The binder covers a surface where a helix of the target lies beside a β-sheet, with hydrophobic side chains along the seam and charged ones around it. The target is a histidine kinase from Methanolobus, possibly just one domain, and the binder is a three-helix minibinder of 76 residues. Every structure and binding outcome here is computed, and none is measured.

Target: MRETENAELECALKQKDVLEILELRVKALEMLLDNSGIIAFIRKENGKVEFVSSSIEELGYKTEDFSSGKVNFKELVHPDDLDRVVLELKENALEGAAGLSQKYRIRTKKEHVRTVEEKTTFIRDENGIVAYIVGILTDITDN

Starting binder: SEKVLYKMAVAYAILRVLRGNVIKDEEFEKILDEKLKKAEEEKKKPRKNPEEYLESAEFVIDLADEVIEEIIKRQQ

Co-folded model of the target and the binder:
């Protein structure tokens, strides 16, 4: 094995080890989100949910409803608010915004209507393209 | 690098969830705001190779862990 190829192999193995350690730390953080009492989503711009904290159960959903793809994030949003919510998100994503705050209605699993405030942060790749959307939902129906 | 960006997303979610929702203490909120600022600055850094992505993810995860340790310390 040439010295340059050996150095590249050693670098790749080190990066793999760091990734495995970070995966374990991230699993611990996901468990803490689950125990926070706060509804937090990590999703794609198309509404695919990569993670939702267990507090979503307060709205009648199971976390696996989202993680399995059975329910898309957009299905949570009240139909009358959906186009506006999607447009606002898309515009801010394209403009390079760090995040946004939105107020909109959602439907619980039993079809009750709640009003939420979502505070959203974009996680972008090296080209500025949104890779993940972090959203924290607060029920503001009675405010 | 998409898997690494997910890890950063989880860490950022922790920082955001903990802001104002766990300890209602002015000193703690100041500490958390400082770490959120550092996390936002790290998000904006250009990253050109996998090593730089890993360093950024580890940095933001370290910030999240520091907040968690501060919460634990204050609850004892």

Each round makes swaps in the binder and is compared with the working design, the best so far.

## Round 1

Glu40, in the binder's second helix, only brushes the target's Ala98 and Thr121. What does removing its charge with Glu40Gln do?

The modelled interaction gets much weaker, and the starting design stays. Gln40 holds no steady contact, the binder shifts, and its Lys7 loses a salt bridge to the target's Glu23. The old residue's faint contacts do not explain so large a loss.

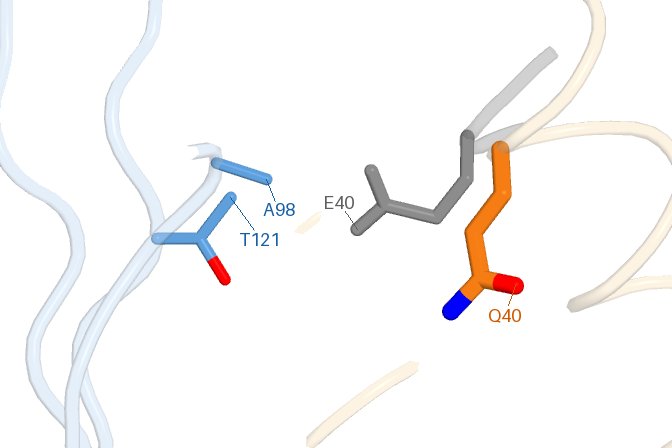
Glu40Gln with the target's Ala98 and Thr121; in close-ups the old side chain is gray, the new one orange and target residues blue. Each close-up shows one of several predicted models, with close polar atoms joined by dashes; only those that persist from model to model count as bonds in the text.

## Round 2

In the first helix, Gly20 has no steady partner and Asn21 rests on the target's Ile38; in the third, Asp65 pairs with the target's Arg25. How does Gly20Glu + Asn21Leu + Asp65Glu fare?

It is predicted to bind better and becomes the working design. Glu20 forms a salt bridge with the target's Lys119, and Leu21 gives Ile38 a hydrophobic neighbor. Glu65 keeps the bridge to Arg25, which the binder's Glu58 now joins. Better matching of charges and of nonpolar surfaces probably helps, though no swap is tested alone.

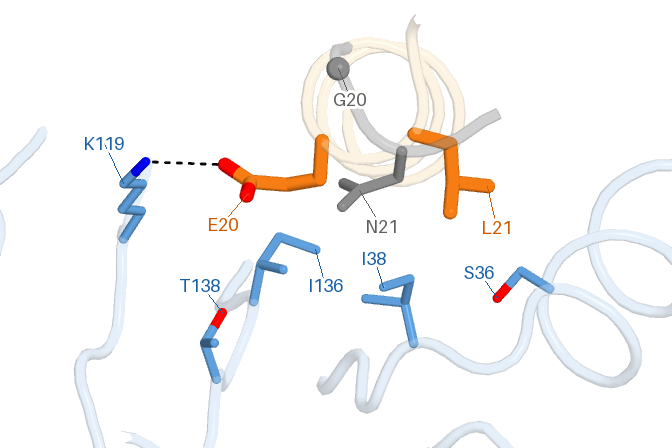
Asn21Leu and Gly20Glu with the target's Ile38, Lys119 and Ile136.

## Round 3

The binder's Val10 nestles among the target's Val26, Leu29, Glu30 and Ile42, while its Ala57 grazes the target's Leu22. Is there room for Val10Leu + Ala57Met?

The result is a large predicted loss, so both are dropped. Met57 reaches Leu22, but the binder's Lys7 loses that contact, and Leu10 no longer meets Leu29. The added bulk may disturb an already close fit.

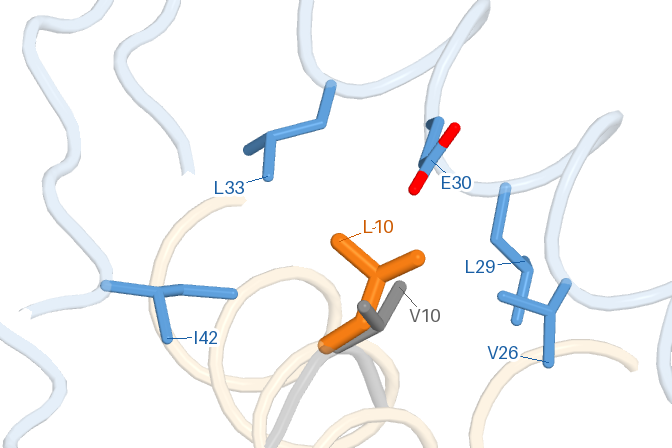
Val10Leu with the target's Val26, Leu29, Glu30 and Ile42.

## Round 4

The binder's Tyr6 hydrogen-bonds to the target's Glu30 and lies against Ile42, Glu50, Phe51 and Tyr132. Binder Ala9 touches Ile42 and Tyr132, and binder Glu58 meets Leu22 and Arg25. What follows from Tyr6Phe + Ala9Ile + Glu58Thr?

The predicted effect is negative, and the working design stands. Phe6 keeps the ring's packing but has no hydroxyl for Glu30, and Thr58 gives up the salt bridge to Arg25. Ile9 adds contact with the target's Ile123, yet the lost polar bonds may outweigh that.

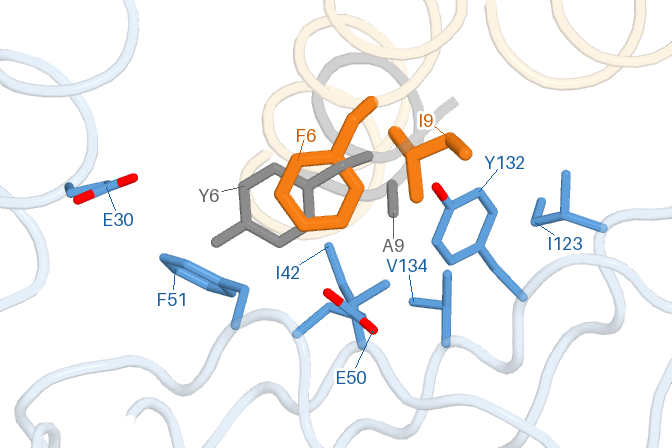
Tyr6Phe and Ala9Ile with the target's Glu30, Ile42, Phe51 and Tyr132.

## Round 5

What about Ala9Gly + Glu65His, which replaces a methyl group facing the target's Ile42 and Tyr132 and an acid paired with its Arg25?

This version is less likely to bind, by the model, and is set aside. Gly9 scarcely reaches the sheet, and glycine tends to loosen helices. His65 lies against the target's Arg25 and Leu29 and hydrogen-bonds to the Arg25 backbone, but the salt bridges from binder positions 58 and 65 disappear. Either swap could be responsible.

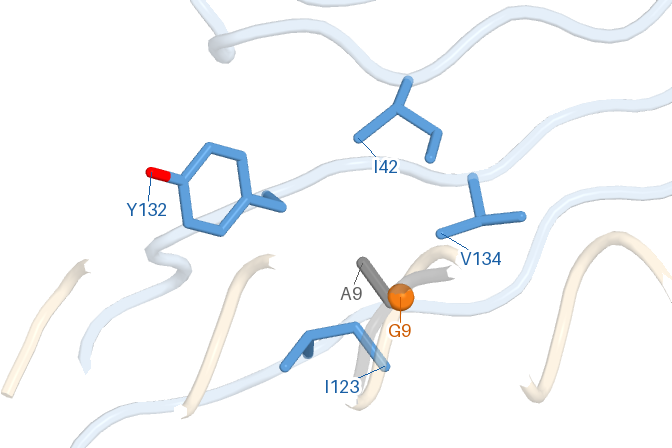
Ala9Gly with the target's Ile42, Ile123, Tyr132 and Val134.

## Round 6

The binder's Glu2 forms a salt bridge with the target's Lys44, and both touches Tyr132 and hydrogen-bonds to its backbone. Its Glu65 pairs with Arg25. What happens when both turn hydrophobic in Glu2Leu + Glu65Met?

Predicted binding is about unchanged, and the working design stays. Leu2 has no steady partner, while Met65 settles on the target's Ala28, Leu29 and Leu32 as the binder shifts. New packing may offset the lost bridges, so these acids do not appear indispensable.

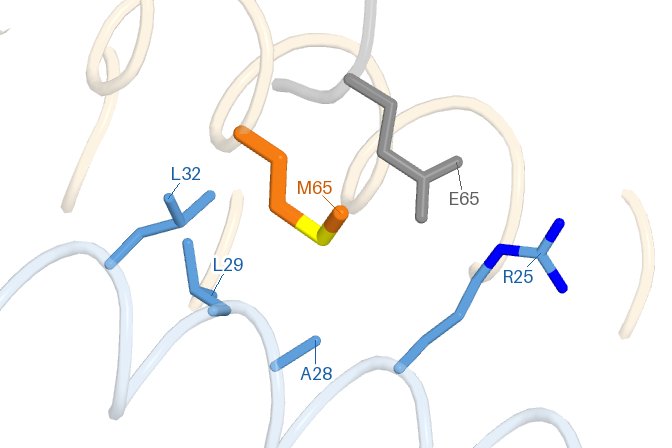
Glu65Met with the target's Arg25, Ala28, Leu29 and Leu32.

## Round 7

Val10Gln + Glu65Trp changes the binder's valine among the target's Val26, Leu29, Glu30 and Ile42, along with its acid beside Arg25. Which way does the prediction move?

The modelled interaction gets far weaker, and neither swap is kept. Gln10 hydrogen-bonds to Glu30 but leaves Leu29, and the binder's Tyr6 loses its own bond to Glu30. Trp65 trades the salt bridge for packing on the target's Ala28 and Leu29. Together with round 3, this suggests that position 10 prefers a compact hydrophobic residue, though neither round isolates it.

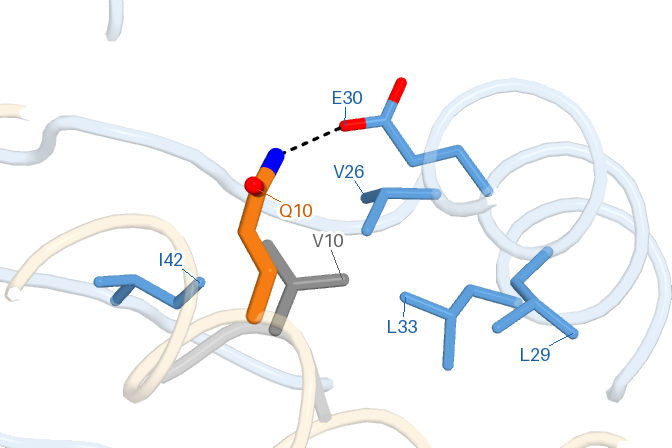
Val10Gln with the target's Val26, Leu29, Glu30 and Ile42.

## Round 8

The binder's Glu2 holds the target's Lys44 and Tyr132. Its Lys43 hydrogen-bonds to the target's Thr121 and the backbones of Ala98 and Phe122, and its Ile61 lies on Leu22, Arg25 and Leu29. How does Glu2Trp + Lys43Ile + Ile61Asp compare?

It is predicted to bind worse and goes no further. Trp2 makes only glancing contacts, Ile43 rests on the target's Ile123, and Asp61 bridges to Arg25 but leaves both leucines. The binder shifts as well, so the new salt bridge may simply not repay the disturbed packing.

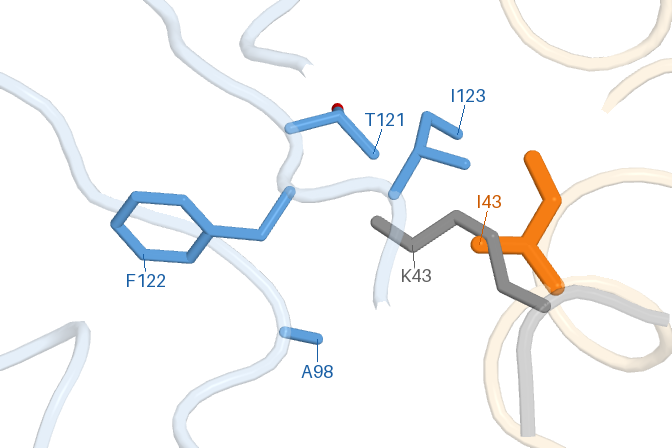
Lys43Ile with the target's Ala98, Thr121, Phe122 and Ile123.

## Round 9

The binder's Ala13 touches the target's Leu33, and its Ile61 lies on Leu22, Arg25 and Leu29. What comes of enlarging one and trimming the other with Ala13Leu + Ile61Val?

A predicted gain makes this the working design. Leu13 keeps Leu33 and reaches the target's sheet at Ala40, Phe41, Ile42 and Val134, while Val61 retains Leu22 and Arg25. Leucine plausibly fills a hydrophobic hollow that alanine leaves open, although the gain belongs to the pair.

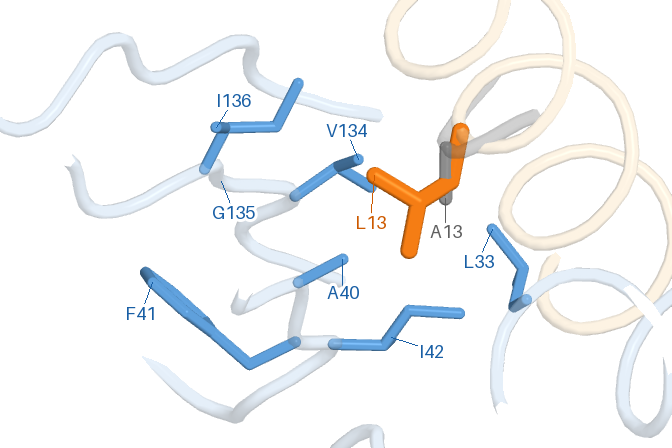
Ala13Leu with the target's Leu33, Ala40, Phe41, Ile42 and Val134.

## Round 10

Binder Ile14 sits against the target's Leu29 and Leu33, and binder Leu54 against its Gln15 and Leu19. What is the effect of Ile14Gln + Leu54Ile?

The predicted effect is strongly negative, and both are discarded. Gln14 keeps Leu29 but loses Leu33, while Ile54 moves onto the target's Lys14, Gln15 and Val18. An amide is probably a poor partner for the leucines, though the altered shape at position 54 may contribute.

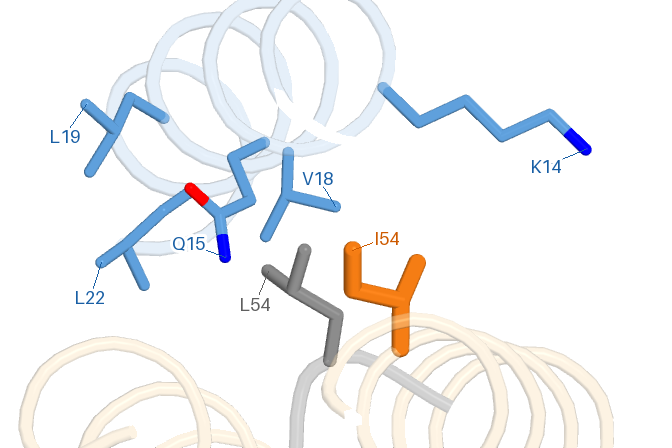
Leu54Ile with the target's Lys14, Gln15, Val18 and Leu19.

## Round 11

The binder's Glu2 engages the target's Lys44 and Tyr132, while its Glu40 skims Ala98 and Thr121. Where does Glu2Lys + Glu40Leu lead?

By the model, this design is much less likely to bind, so the working design holds. Lys2 keeps the backbone bond to Tyr132 but puts a positive charge near Lys44, and Leu40 hardly meets the target. Repulsion is a plausible cause, but replacing Glu40 alone brings a large predicted loss in round 1, so that swap may matter as much.

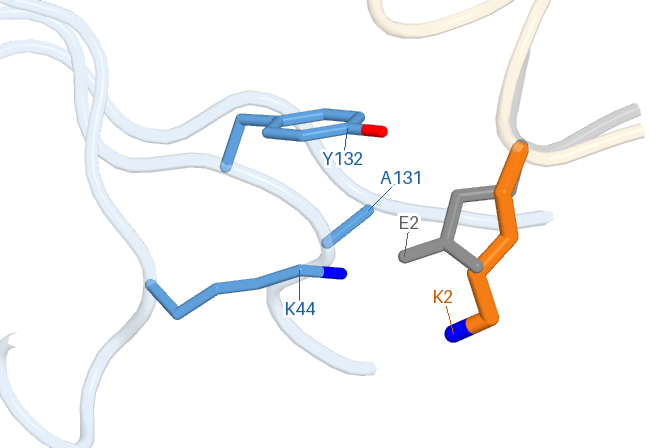
Glu2Lys with the target's Lys44, Ala131 and Tyr132.

## Round 12

The binder's Leu5 lies on the target's Ile123, Asp125 and Tyr132. Its Ala57 grazes Leu22, and its Val61 touches Leu22 and Arg25. How does Leu5Lys + Ala57Val + Val61Leu turn out?

The modelled interaction gets weaker, and the swaps are left behind. Lys5 gains a salt bridge to the target's Glu126 but loses Ile123, and neither Val57 nor Leu61 holds Leu22. An exposed charge pair may be worth less than the hydrophobic contacts given up.

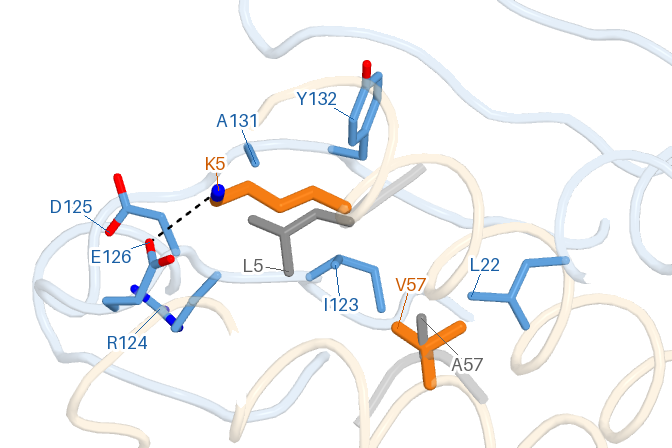
Leu5Lys and Ala57Val with the target's Leu22, Ile123, Glu126 and Tyr132.

## Round 13

Tyr6Ile + Ala57Tyr removes a binder tyrosine that contacts the target's Glu30, Ile42, Glu50, Phe51 and Tyr132, and installs one where alanine skims Leu22. What does the exchange bring?

It brings a large predicted loss and is not adopted. Ile6 loses Glu30 and Phe51. Tyr57 spreads over the target's Leu19, Leu22, Glu23 and Val26 and hydrogen-bonds to Glu23, but the binder's Lys7 comes off Leu22 and Val26. The new ring may largely displace existing contacts.

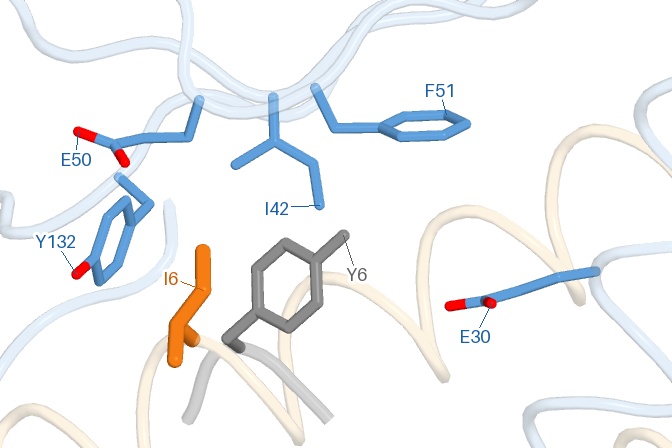
Tyr6Ile with the target's Glu30, Ile42, Phe51 and Tyr132.

## Round 14

The binder's Val4 is just within reach of the target's Leu19, and its Glu58 now rests on the target's Val18. What do we expect of Val4Phe + Glu58Gln?

The modelled interaction gets stronger, and both swaps enter the working design. Phe4 lies against Leu19, and Gln58 against the target's Leu22. A larger ring and an uncharged side chain may both suit this hydrophobic stretch of helix, though their effects are not separated.

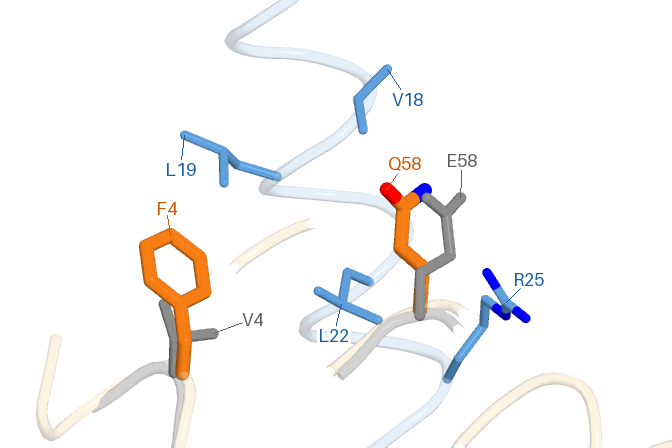
Glu58Gln and Val4Phe with the target's Val18, Leu19, Leu22 and Arg25.

## Round 15

Binder Ile14 covers the target's Leu29 and Leu33, binder Glu40 brushes Ala98 and Thr121, and binder Glu65 pairs with Arg25. What happens with Ile14Asp + Glu40Val + Glu65Arg?

It is predicted to bind far worse and is dropped. The model cannot place the binder reliably, so the new contacts are unknown. In the earlier arrangement, Asp14 would press a charge against leucines and Arg65 would face another arginine. Either could hurt, as could replacing Glu40 again.

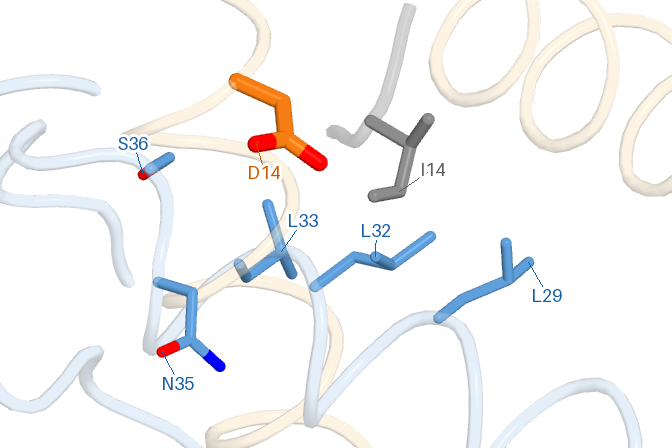
Ile14Asp, laid onto the earlier design's pose, with the target's Leu29, Leu32 and Leu33.

## Round 16

The binder's Lys43 now hydrogen-bonds to the backbone of the target's Phe122 and leans on Ile123. What does Lys43Met do by itself?

The predicted effect is positive, and the swap is carried forward. Met43 gives up the hydrogen bond but keeps Ile123, and the binder's Leu54 gains contact with the target's Val18. Methionine may suit Ile123 by offering similar reach without a charge. Isoleucine meets the same residue in round 8, but its companion swaps obscure its effect.

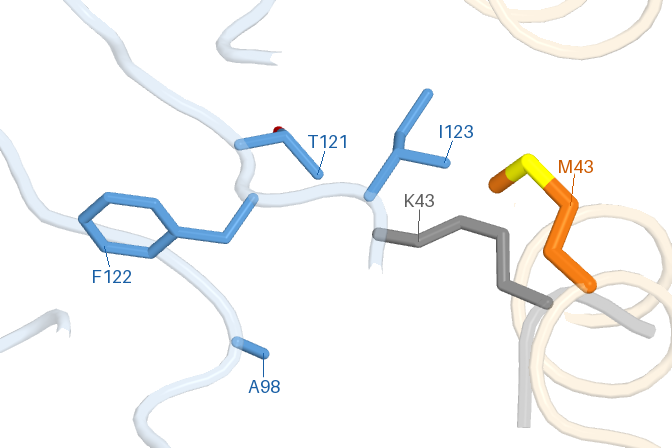
Lys43Met with the target's Thr121, Phe122 and Ile123.

## What the predictions favor

The design from round 16 is the best overall and is predicted to bind far better than the start, with a confidently modelled interface. It carries Val4Phe + Ala13Leu + Gly20Glu + Asn21Leu + Lys43Met + Glu58Gln + Ile61Val + Asp65Glu.

Final binder: SEKFLYKMAVAYLILRVLRELVIKDEEFEKILDEKLKKAEEEMKKPRKNPEEYLESAQFVVDLAEEVIEEIIKRQQ

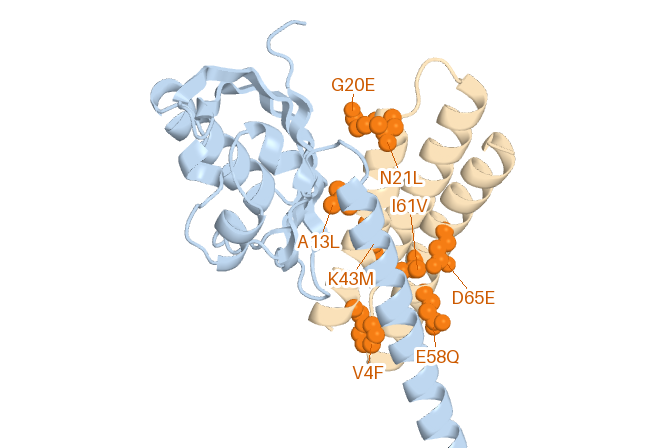
The final complex, with the target pale blue, the binder pale orange and side chains that differ from the start as orange spheres.

The predictions favor a first helix that fills the seam between the target's helix and sheet. That means compact Val10 against the target's Val26, Leu29 and Ile42, larger Leu13 reaching toward Ala40 and Val134, and hydrophobic Ile14 and Val17 on Leu33. The binder's Tyr6 supplies both a ring for packing and a hydroxyl for the target's Glu30.

Around this core, they favor nonpolar side chains: binder Phe4 on the target's Leu19, Leu21 on Ile38, Val61 on Leu22, and Leu5 and Met43 on Ile123. At the rim, binder acids face target bases, with Glu2 at Lys44, Glu20 at Lys119, and Asp62 and Glu65 at Arg25, though some appear replaceable.

Most swaps are tested in groups, so the cautions are tentative. The predictions argue against polar residues at binder positions 10 and 14, extra bulk at 10 and 57, losing Tyr6, and positive charges facing the target's Lys44 or Arg25. They also favor leaving the binder's Glu40 alone, although its contacts do not reveal why.